Substitutions in a minibinder against a Flavobacterium phage morphogenesis protein

Target, a Flavobacterium phage morphogenesis protein or one domain of it: MDFKQFTDKTLKDIEIKATELFDRNFEQQGFFGSKWKQRKNDSDPGRGILMGRGSGRLRKGIRATKRSGNTITWQFDVPYAKIHNEGGTIKATQNVRPFSRTVKGKVQKVKSFSRKVNIKIPQRQFIGDHPQLRAAIETIVDRNVKKFNDDLLKNIKK

Starting minibinder, 65 residues: MDIEELLELVVSPKYAAFVYQMRPGNPGGASFSIRIEDDEEEFEEALRALKREIRRERRRRRRRR

Folding the sequences together gives this model.
């Protein structure tokens, strides 16, 4: 095994392991054990968060890695991927229907109106760095380095 | 330096900093990359040093005979 073959094998082992760990986040509904926030309105309790309808694409994308040179990339070209992975606020317009209210004992009719609101999207991280990921990579590298060095010594000594 | 220390110099594959980045041209997208840095020149230098130490060890064994 030459140095390039060793590097390629190690990249492959890392790709397989990291893909497995990221896919496991969907099974566990969390990021390396840190549970994602529950849905407020759960109309489909048997379906995991980020796993149905348009969101099912995220899990499928974990399995579709790309490799270029010494780089492995998990890439998600869907519009909602960033906001779910990072969390944040979406600005939206709320249309408020007419209603009646009582102020100082008098009934007021309030006409329909629109207002700008901020919608907070909780972070549901599915890819990224984590100490457990780094530990898994380090284990793979250490094992592959040891095996490569042992084989190298045998070939030099022959 | 002993042979085990030389082995750590011979193969020292570096892995890239973990990179979370937005994909250019896709404002709603996400990507994460893992990269191994390697240095074939550094590897070759370490390999030469290892070969020198192995030759020195072989000469020591012959002189004891």
């Amino acid at each position: 095994m030459d140095f390039k073959q060793f590097t390629d094998k190690t990249l492959k082992d890392i790709e397989i392991k990291a893909t497995e760990l990221f896919d496991r986040n969907f099974e566990q509904q969390g990021f390396f054990g840190s549970k994602w926030k529950q849905r407020k309105n759960d109309s489909d309790p048997g379906r995991g968060i980020l796993m149905g309808r348009g969101s099912g694409r995220l899990r499928k994308g974990i399995r579709a890695t790309k490799r270029s040179g010494n780089t492995i990339t998990w890439q998600f070209d869907v519009p909602y991927a960033k906001i779910h992975n990072e969390g944040g606020t979406i600005k939206a317009t709320q249309n408020v229907r007419p209603f009646s209210r009582t102020v100082k004992g008098k009934v007021q009719k309030v006409k329909s109106f629109s207002r700008k609101v901020n919608i907070k999207i909780p972070q549901r991280q599915f890819i990224g760095d984590h100490p457990q990921l780094r530990a898994a990579i380090e284990t793979i590298v250490d094992r592959n380095v040891k095996k490569f060095n042992d084989d190298l010594l045998k070939n030099i000594k022959k | 330096m002993d042979i085990e220390e030389l082995l750590e110099l011979v193969v020292s594959p570096k892995y890239a900093a973990f990179v979370y980045q937005m994909r250019p041209g896709n404002p709603g997208g996400a990507s994460f990359s893992i990269r191994i840095e390697d240095d074939e020149e550094e590897f070759e230098e370490a390999l030469r040093a290892l070969k020198r130490e192995i030759r020195r060890e072989r000469r020591r064994r012959r002189r004891r005979r």

In the starting model, the binder's second strand paired with the target's backbone along N70, I72, W74 and F76. Binder F18, F32, I34 and I36 covered a largely hydrophobic surface that included target I14, W74, L133 and I137, while both binder helices lay against the target's C-terminal helix. All structures and outcomes here were computed, not measured by experiment. Each mutant was made by substituting binder residues in the best design so far.

With L7->V/S31->K, neither the mutant nor the starting design was predicted to be the better binder. In the first helix, V7 retained target N149 and L153 and added L152. On the second strand, K31 lay against target T73 instead of Q75. The second helix lost some contact with target I156 and K157, at no evident net cost.

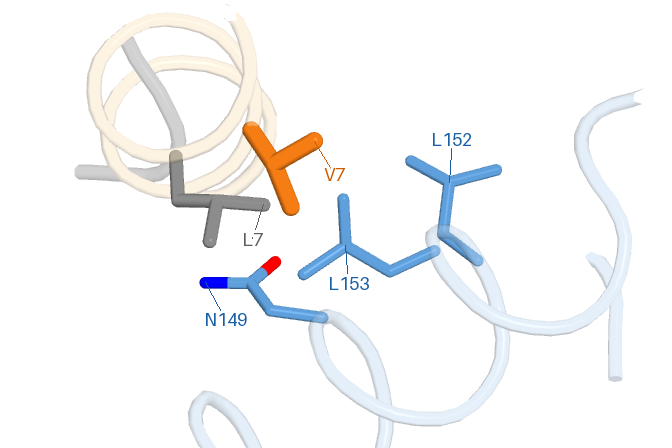
Binder L7->V beside target N149, L152 and L153, with the old side chain in gray, the new one in orange and target residues in blue. Here and below, any dashes link polar atoms that lie close in one sampled model; only those that persist from model to model count as bonds in the text.

After S33->D/D38->L, binding was expected to stay level with the start. Both positions lay on the second strand. D33 preserved the hydrogen bond to target T73 and also touched T71. Leucine could not replace the hydrogen bond from D38 to target N70, but remained against F3, suggesting that this bond was dispensable.

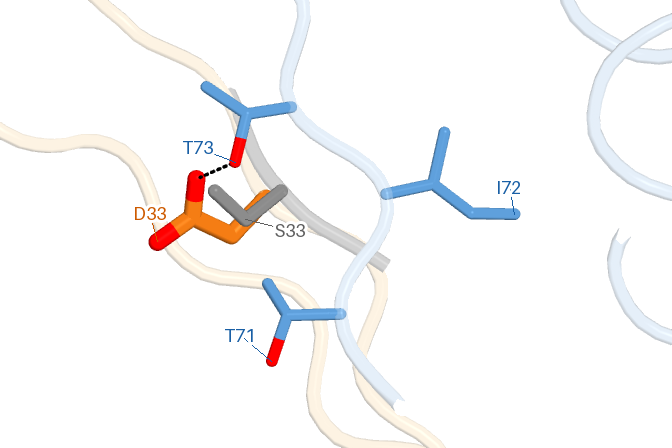
Binder S33->D with target T71, I72 and T73.

Carrying F18->M/R58->K, the modelled complex appeared as stable as the original. On the first strand, the flexible, nonpolar M18 kept target D129, L133 and R134 but lost I137. In the second helix, K58 gave up arginine's hydrogen bond to the backbone of target K157 and found no lasting partner.

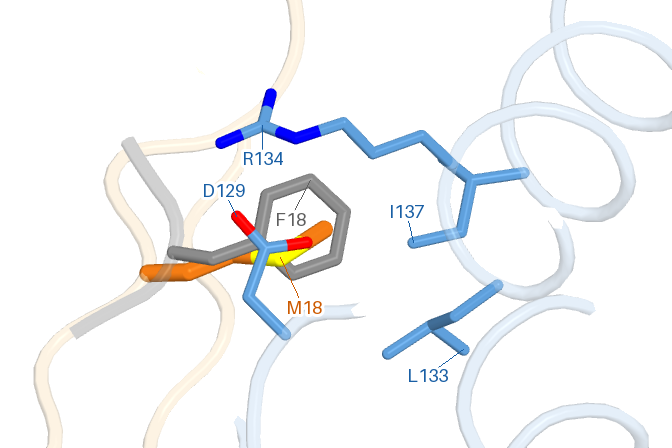
Binder F18->M among target D129, L133, R134 and I137.

In predicted binding, I3->V/I54->Y left the binder on par with the start. The shorter V3 in the first helix only grazed target L153, whereas the larger Y54 in the second reached K157 as well as I156. These changes may have offset each other or simply mattered little.

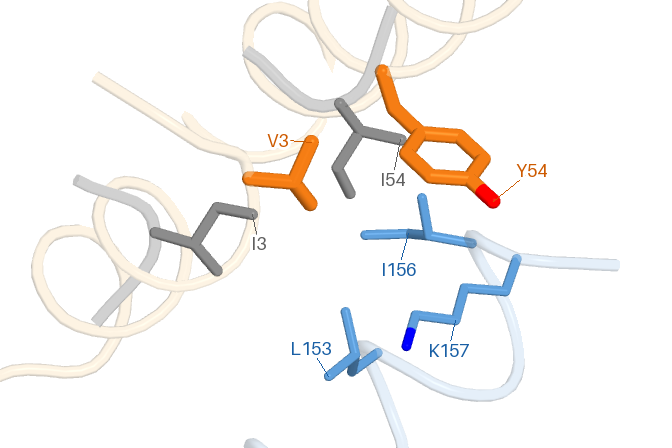
Binder I54->Y and I3->V near target L153, I156 and K157.

Between the L7->A/I36->A mutant and the starting design, the prediction favored neither. A7 made only glancing contact with the target. On the second strand, A36 lost isoleucine's packing against target T10, L11 and I14 but kept the backbone hydrogen bonds to N70. Strand pairing, together with new contacts from binder F18 to target I14 and V141, may have cushioned the loss.

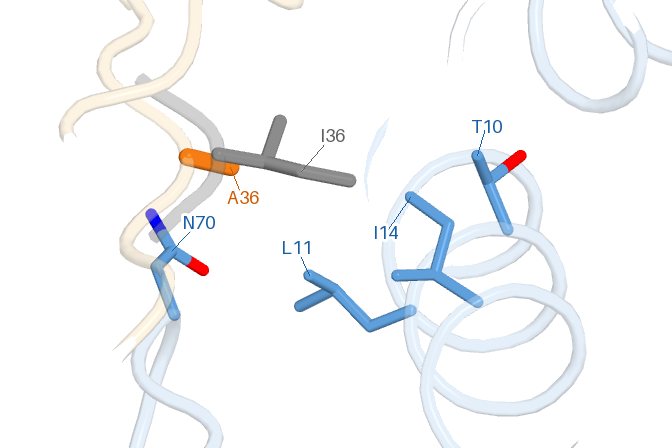
Binder I36->A with target T10, L11, I14 and N70.

With R23->N/N26->K, binding was expected to match that of the start. On the first strand, N23 lost arginine's salt bridge to target D77, while K26 formed one where asparagine had scarcely reached. In effect the positive charge moved along the strand, which could explain the even result.

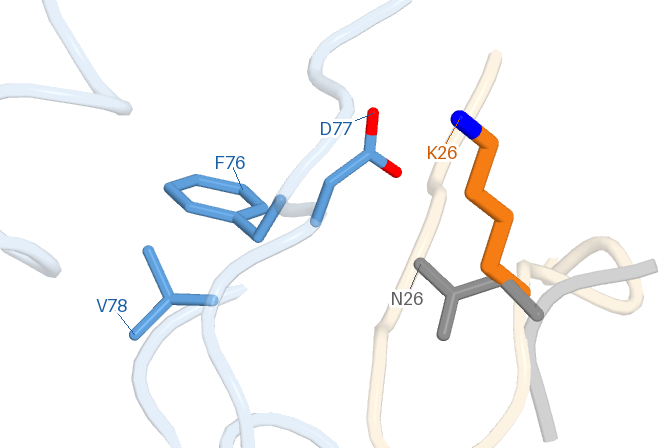
Binder N26->K beside target F76, D77 and V78.

The complex bearing I54->W/R58->Q was modelled to be about as stable as the original. W54 spread across target I156 and K157, much as tyrosine had, and Q58 let go of K157. Aromatic bulk at this end of the second helix again brought no apparent net benefit.

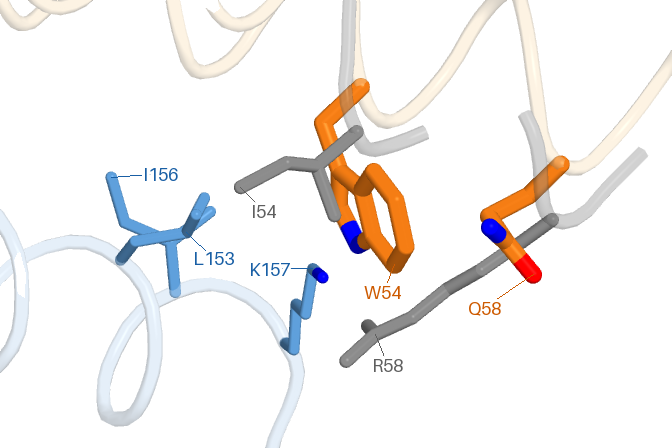
Binder I54->W and R58->Q near target L153, I156 and K157.

R23->Y/A30->W gave a binder predicted to be on par with the start. On the second strand, the A30 side chain had touched only target A81, whereas W30 also reached F76, K82, N85, F126 and I127. Y23, however, lost the salt bridge to target D77. Added packing may have balanced the lost charge pair, but neither substitution was tested alone.

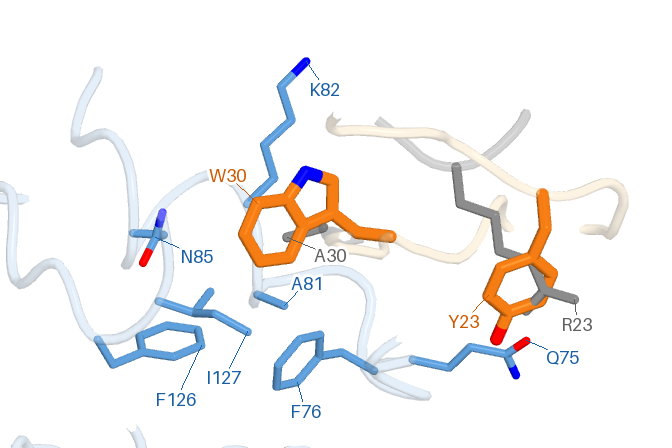
Binder A30->W and R23->Y with target Q75, F76, A81, K82, N85, F126 and I127.

Of the G25->S/A30->L mutant and the starting design, the better predicted binder was the mutant. On the first strand, where glycine had made no lasting contact, S25 hydrogen-bonded to target D77 and the backbone of F76. L30 preserved the backbone pairing with target F76 and packed against K82 and N85 instead of A81. The new hydroxyl, the longer nonpolar side chain or both could have helped, and both were carried forward.

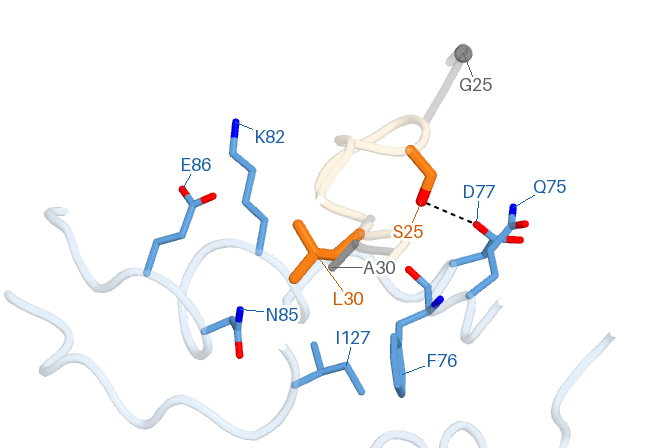
Binder A30->L and G25->S with target Q75, F76, D77, K82 and N85.

After L30->I/S33->E, binding was expected to stay level with the best design so far, which was retained. I30 kept leucine's partners and added packing against target F76 and A81, so either isomer seemed to suit the site. E33 touched target T71 as well as T73.

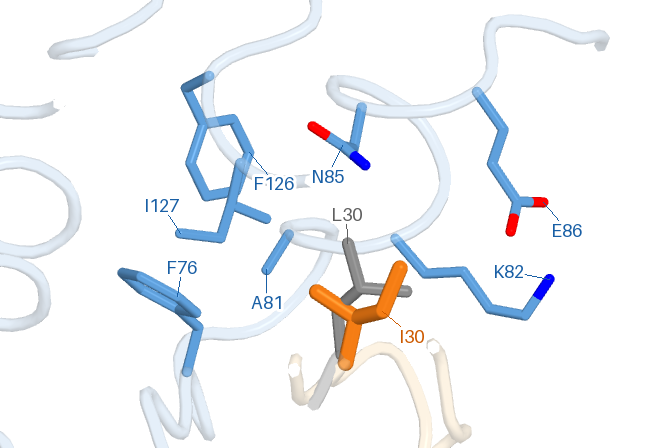
Binder L30->I among target F76, A81, K82 and N85.

Carrying F18->Y/I34->A, the modelled complex appeared less stable than the best design so far. Binder F18 had by now settled against target I14, I137 and V141, and Y18 kept only I137. On the second strand, A34 still paired with target I72 but no longer reached W74. Both substitutions thinned the hydrophobic packing, so either could have been responsible.

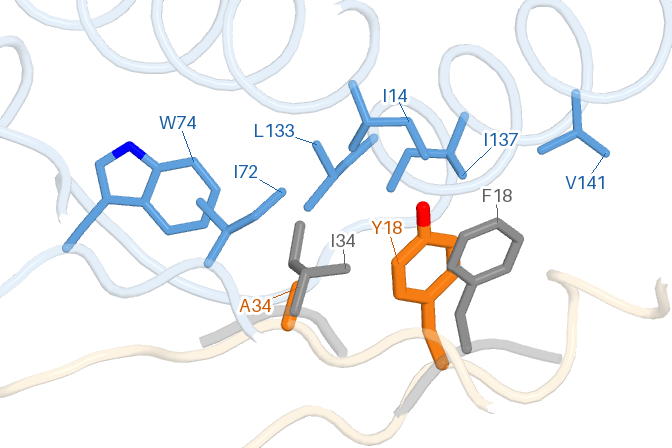
Binder I34->A and F18->Y with target I14, I72, W74, I137 and V141.

G28->W/I34->Y was predicted to make the binder far inferior to the best design so far. Previously, G28 in a binder loop had made backbone hydrogen bonds to target A81 and K82, and I34 had rested against W74. The mutant could not be placed reliably on the target, leaving no new contacts to interpret. Crowding by either ring was only a possible explanation.

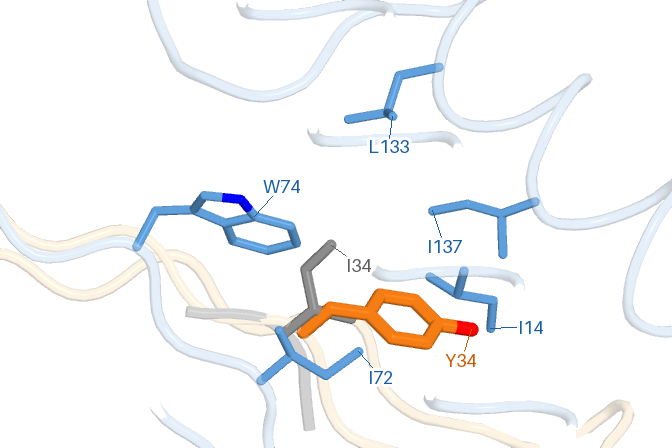
Binder I34->Y with target I14, I72, W74, L133 and I137.

Of the L30->A/L47->I mutant and the best design so far, the latter was the better predicted binder. Returning to A30 exchanged packing against target K82 and N85 for A81 alone, and I47 in the second helix lost target L152. This agreed with a benefit from a larger side chain at position 30, though it did not isolate one.

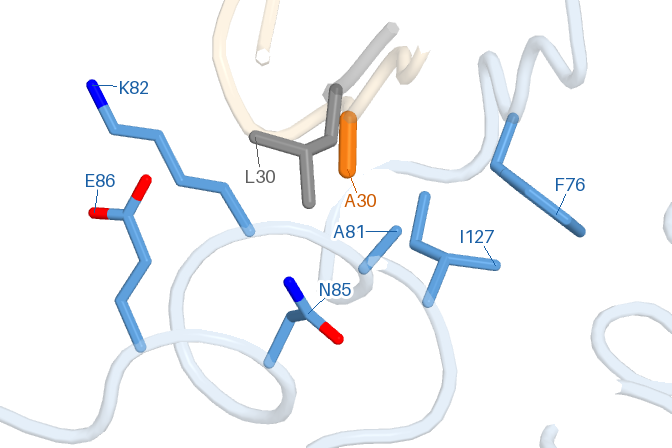
Binder L30->A near target F76, A81, K82 and N85.

With A16->I/F43->Y, binding was expected to increase greatly over the best design so far. On the first strand, A16 had only brushed target V141, whereas I16 packed against both V141 and F6. In the second helix, Y43 kept phenylalanine's partners, target F3 and F148. Binder Y15 also gained target F3, and binder I36 gained T7. Fuller coverage of the target's N-terminal helix was a plausible cause, although the share of each substitution was unknown. Both were carried forward.

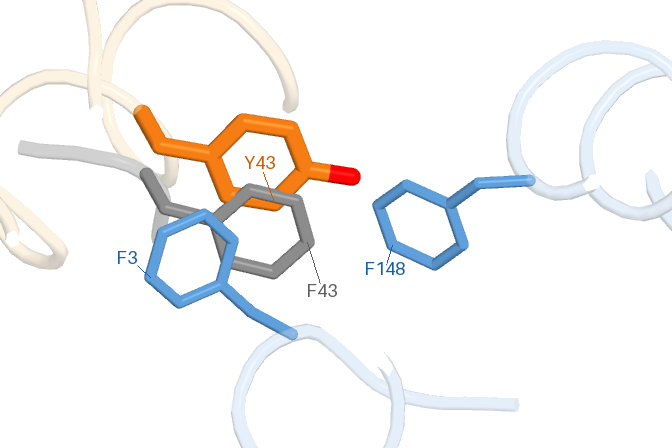
Binder F43->Y beside target F3 and F148.

Bearing I34->W/D38->I, the modelled complex appeared far less stable than the best design so far. W34 kept target I72 and W74 and added I137, while I38 added target T7 to F3. Elsewhere, binder Y15, I16 and Y20 lost target F3, V141 and I137, respectively. Since leucine had been tolerated at position 38 in an earlier background, the bulky indole disturbing nearby packing seemed the likelier cause.

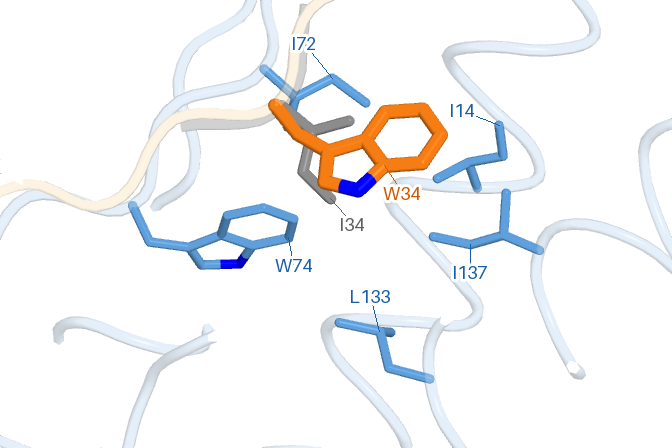
Binder I34->W among target I14, I72, W74, L133 and I137.

In predicted binding, F18->Y/D38->V made the binder inferior to the best design so far. Y18 kept target I137 and V141 but exchanged the nonpolar I14 for the charged E138. V38 stayed against target F3, while binder Y15 and I16 lost F3 and F6, respectively. Both mutants containing Y18 had lost target I14 and fared worse, hinting that a hydroxyl suited this patch poorly.

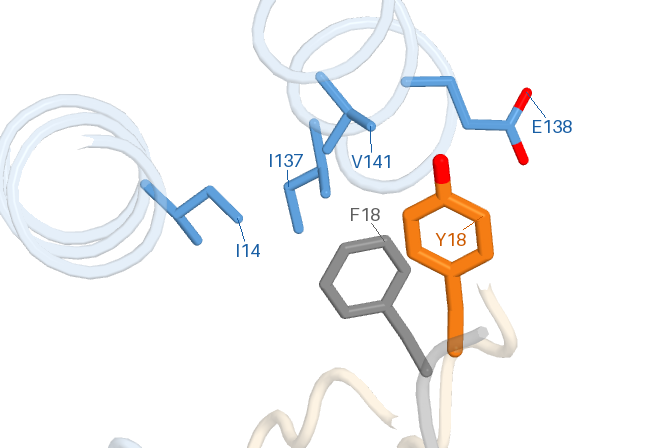
Binder F18->Y with target I14, I137, E138 and V141.

Between the V11->L/G28->K mutant and the best design so far, the prediction favored the mutant. In the first helix, binder L11 kept valine's contact with target N149, added a hydrogen bond to it from the backbone and reached L153. K28 lost the backbone bond to target A81, kept the one to K82 and lay against P79. Extra packing by either longer side chain may have explained the gain, and both were carried forward.

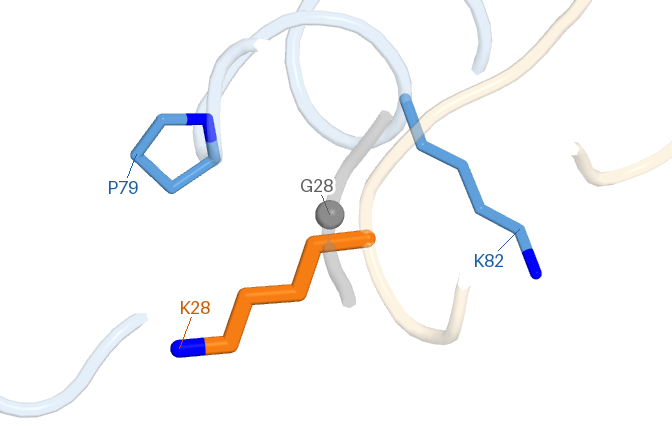
Binder G28->K beside target P79 and K82.

After K14->R/R23->I, binding was expected to decrease relative to the best design so far. Neither binder position, 14 in a loop or 23 on the first strand, held a lasting target contact before or after, as R23 had already lost its original salt bridge. Binder S25 slipped off target Q75, but the contacts did not really explain the result.

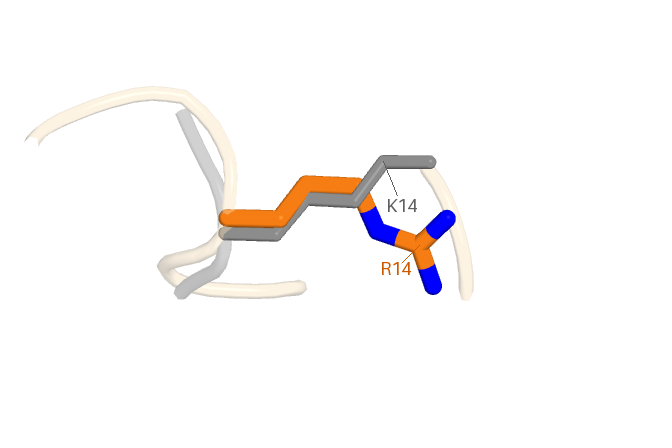
Binder K14->R, with no target residue close enough to be drawn.

Carrying I16->Y/L30->Q, the modelled complex appeared far less stable than the best design so far. Y16 kept isoleucine's contacts with target F3 and F6 and hydrogen-bonded to T7, while binder I36 lost its packing against T7 and N70. Q30 gained a hydrogen bond to target E86 but lost N85. The new bonds may not have repaid the cost of burying polar groups where aliphatic side chains had been, though the two effects could not be separated.

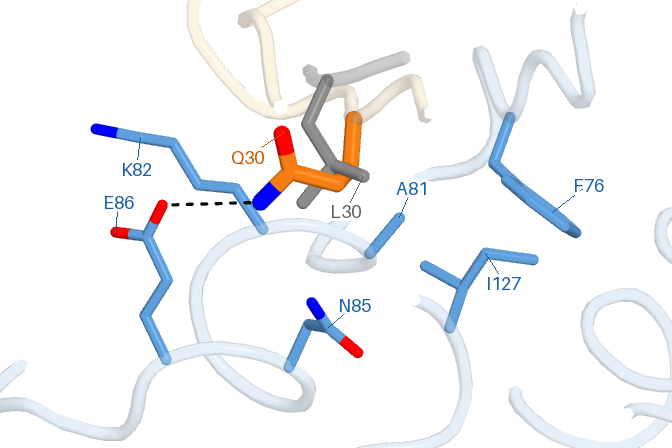
Binder L30->Q with target F76, A81, K82, N85 and E86.

The best design overall carried V11->L/A16->I/G25->S/G28->K/A30->L/F43->Y. It was predicted to bind far better than the start, and its interface was modelled with confidence.

Final sequence: MDIEELLELVLSPKYIAFVYQMRPSNPKGLSFSIRIEDDEEEYEEALRALKREIRRERRRRRRRR

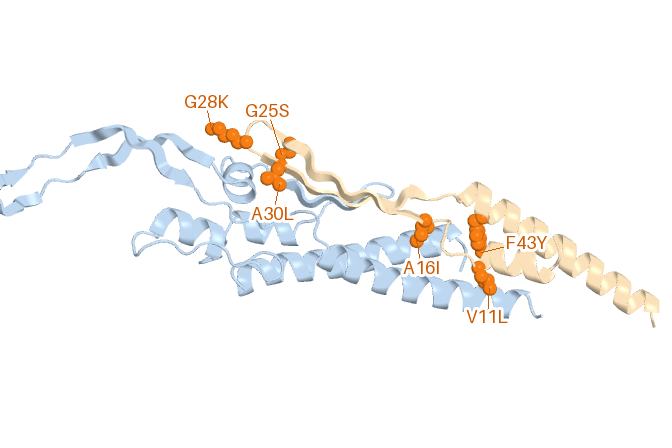
The whole final complex, with the target in pale blue, the binder in pale orange and side chains that differ from the start as orange spheres.

The predictions favored a binder that paired its backbone at positions 30, 32, 34 and 36 with target F76, W74, I72 and N70, and surrounded that strand with well-fitted nonpolar side chains. These included leucine or isoleucine at 30 against target K82 and N85, isoleucine at 34 against W74, phenylalanine at 18 against I14 and V141, and isoleucine at 16 against F3 and F6. Binder F32 packed broadly around target W74 but was never varied. The favored design also had a small hydrogen-bonding serine at 25 beside target D77, leucine at 11 against N149 and L153, lysine at 28 against P79, and tyrosine at 43 against F3 and F148. Because substitutions came in pairs, these individual preferences remained inferences.

The predictions argued against alanine or large aromatics at binder position 34, tyrosine at 16 or 18, and glutamine or a return to alanine at 30. The substitutions tried at 3, 7, 31, 33, 54 and 58 made little net difference. Added contacts or hydrogen bonds did not by themselves improve predicted binding, and the gains came with moderately larger side chains that left the strand pairing intact.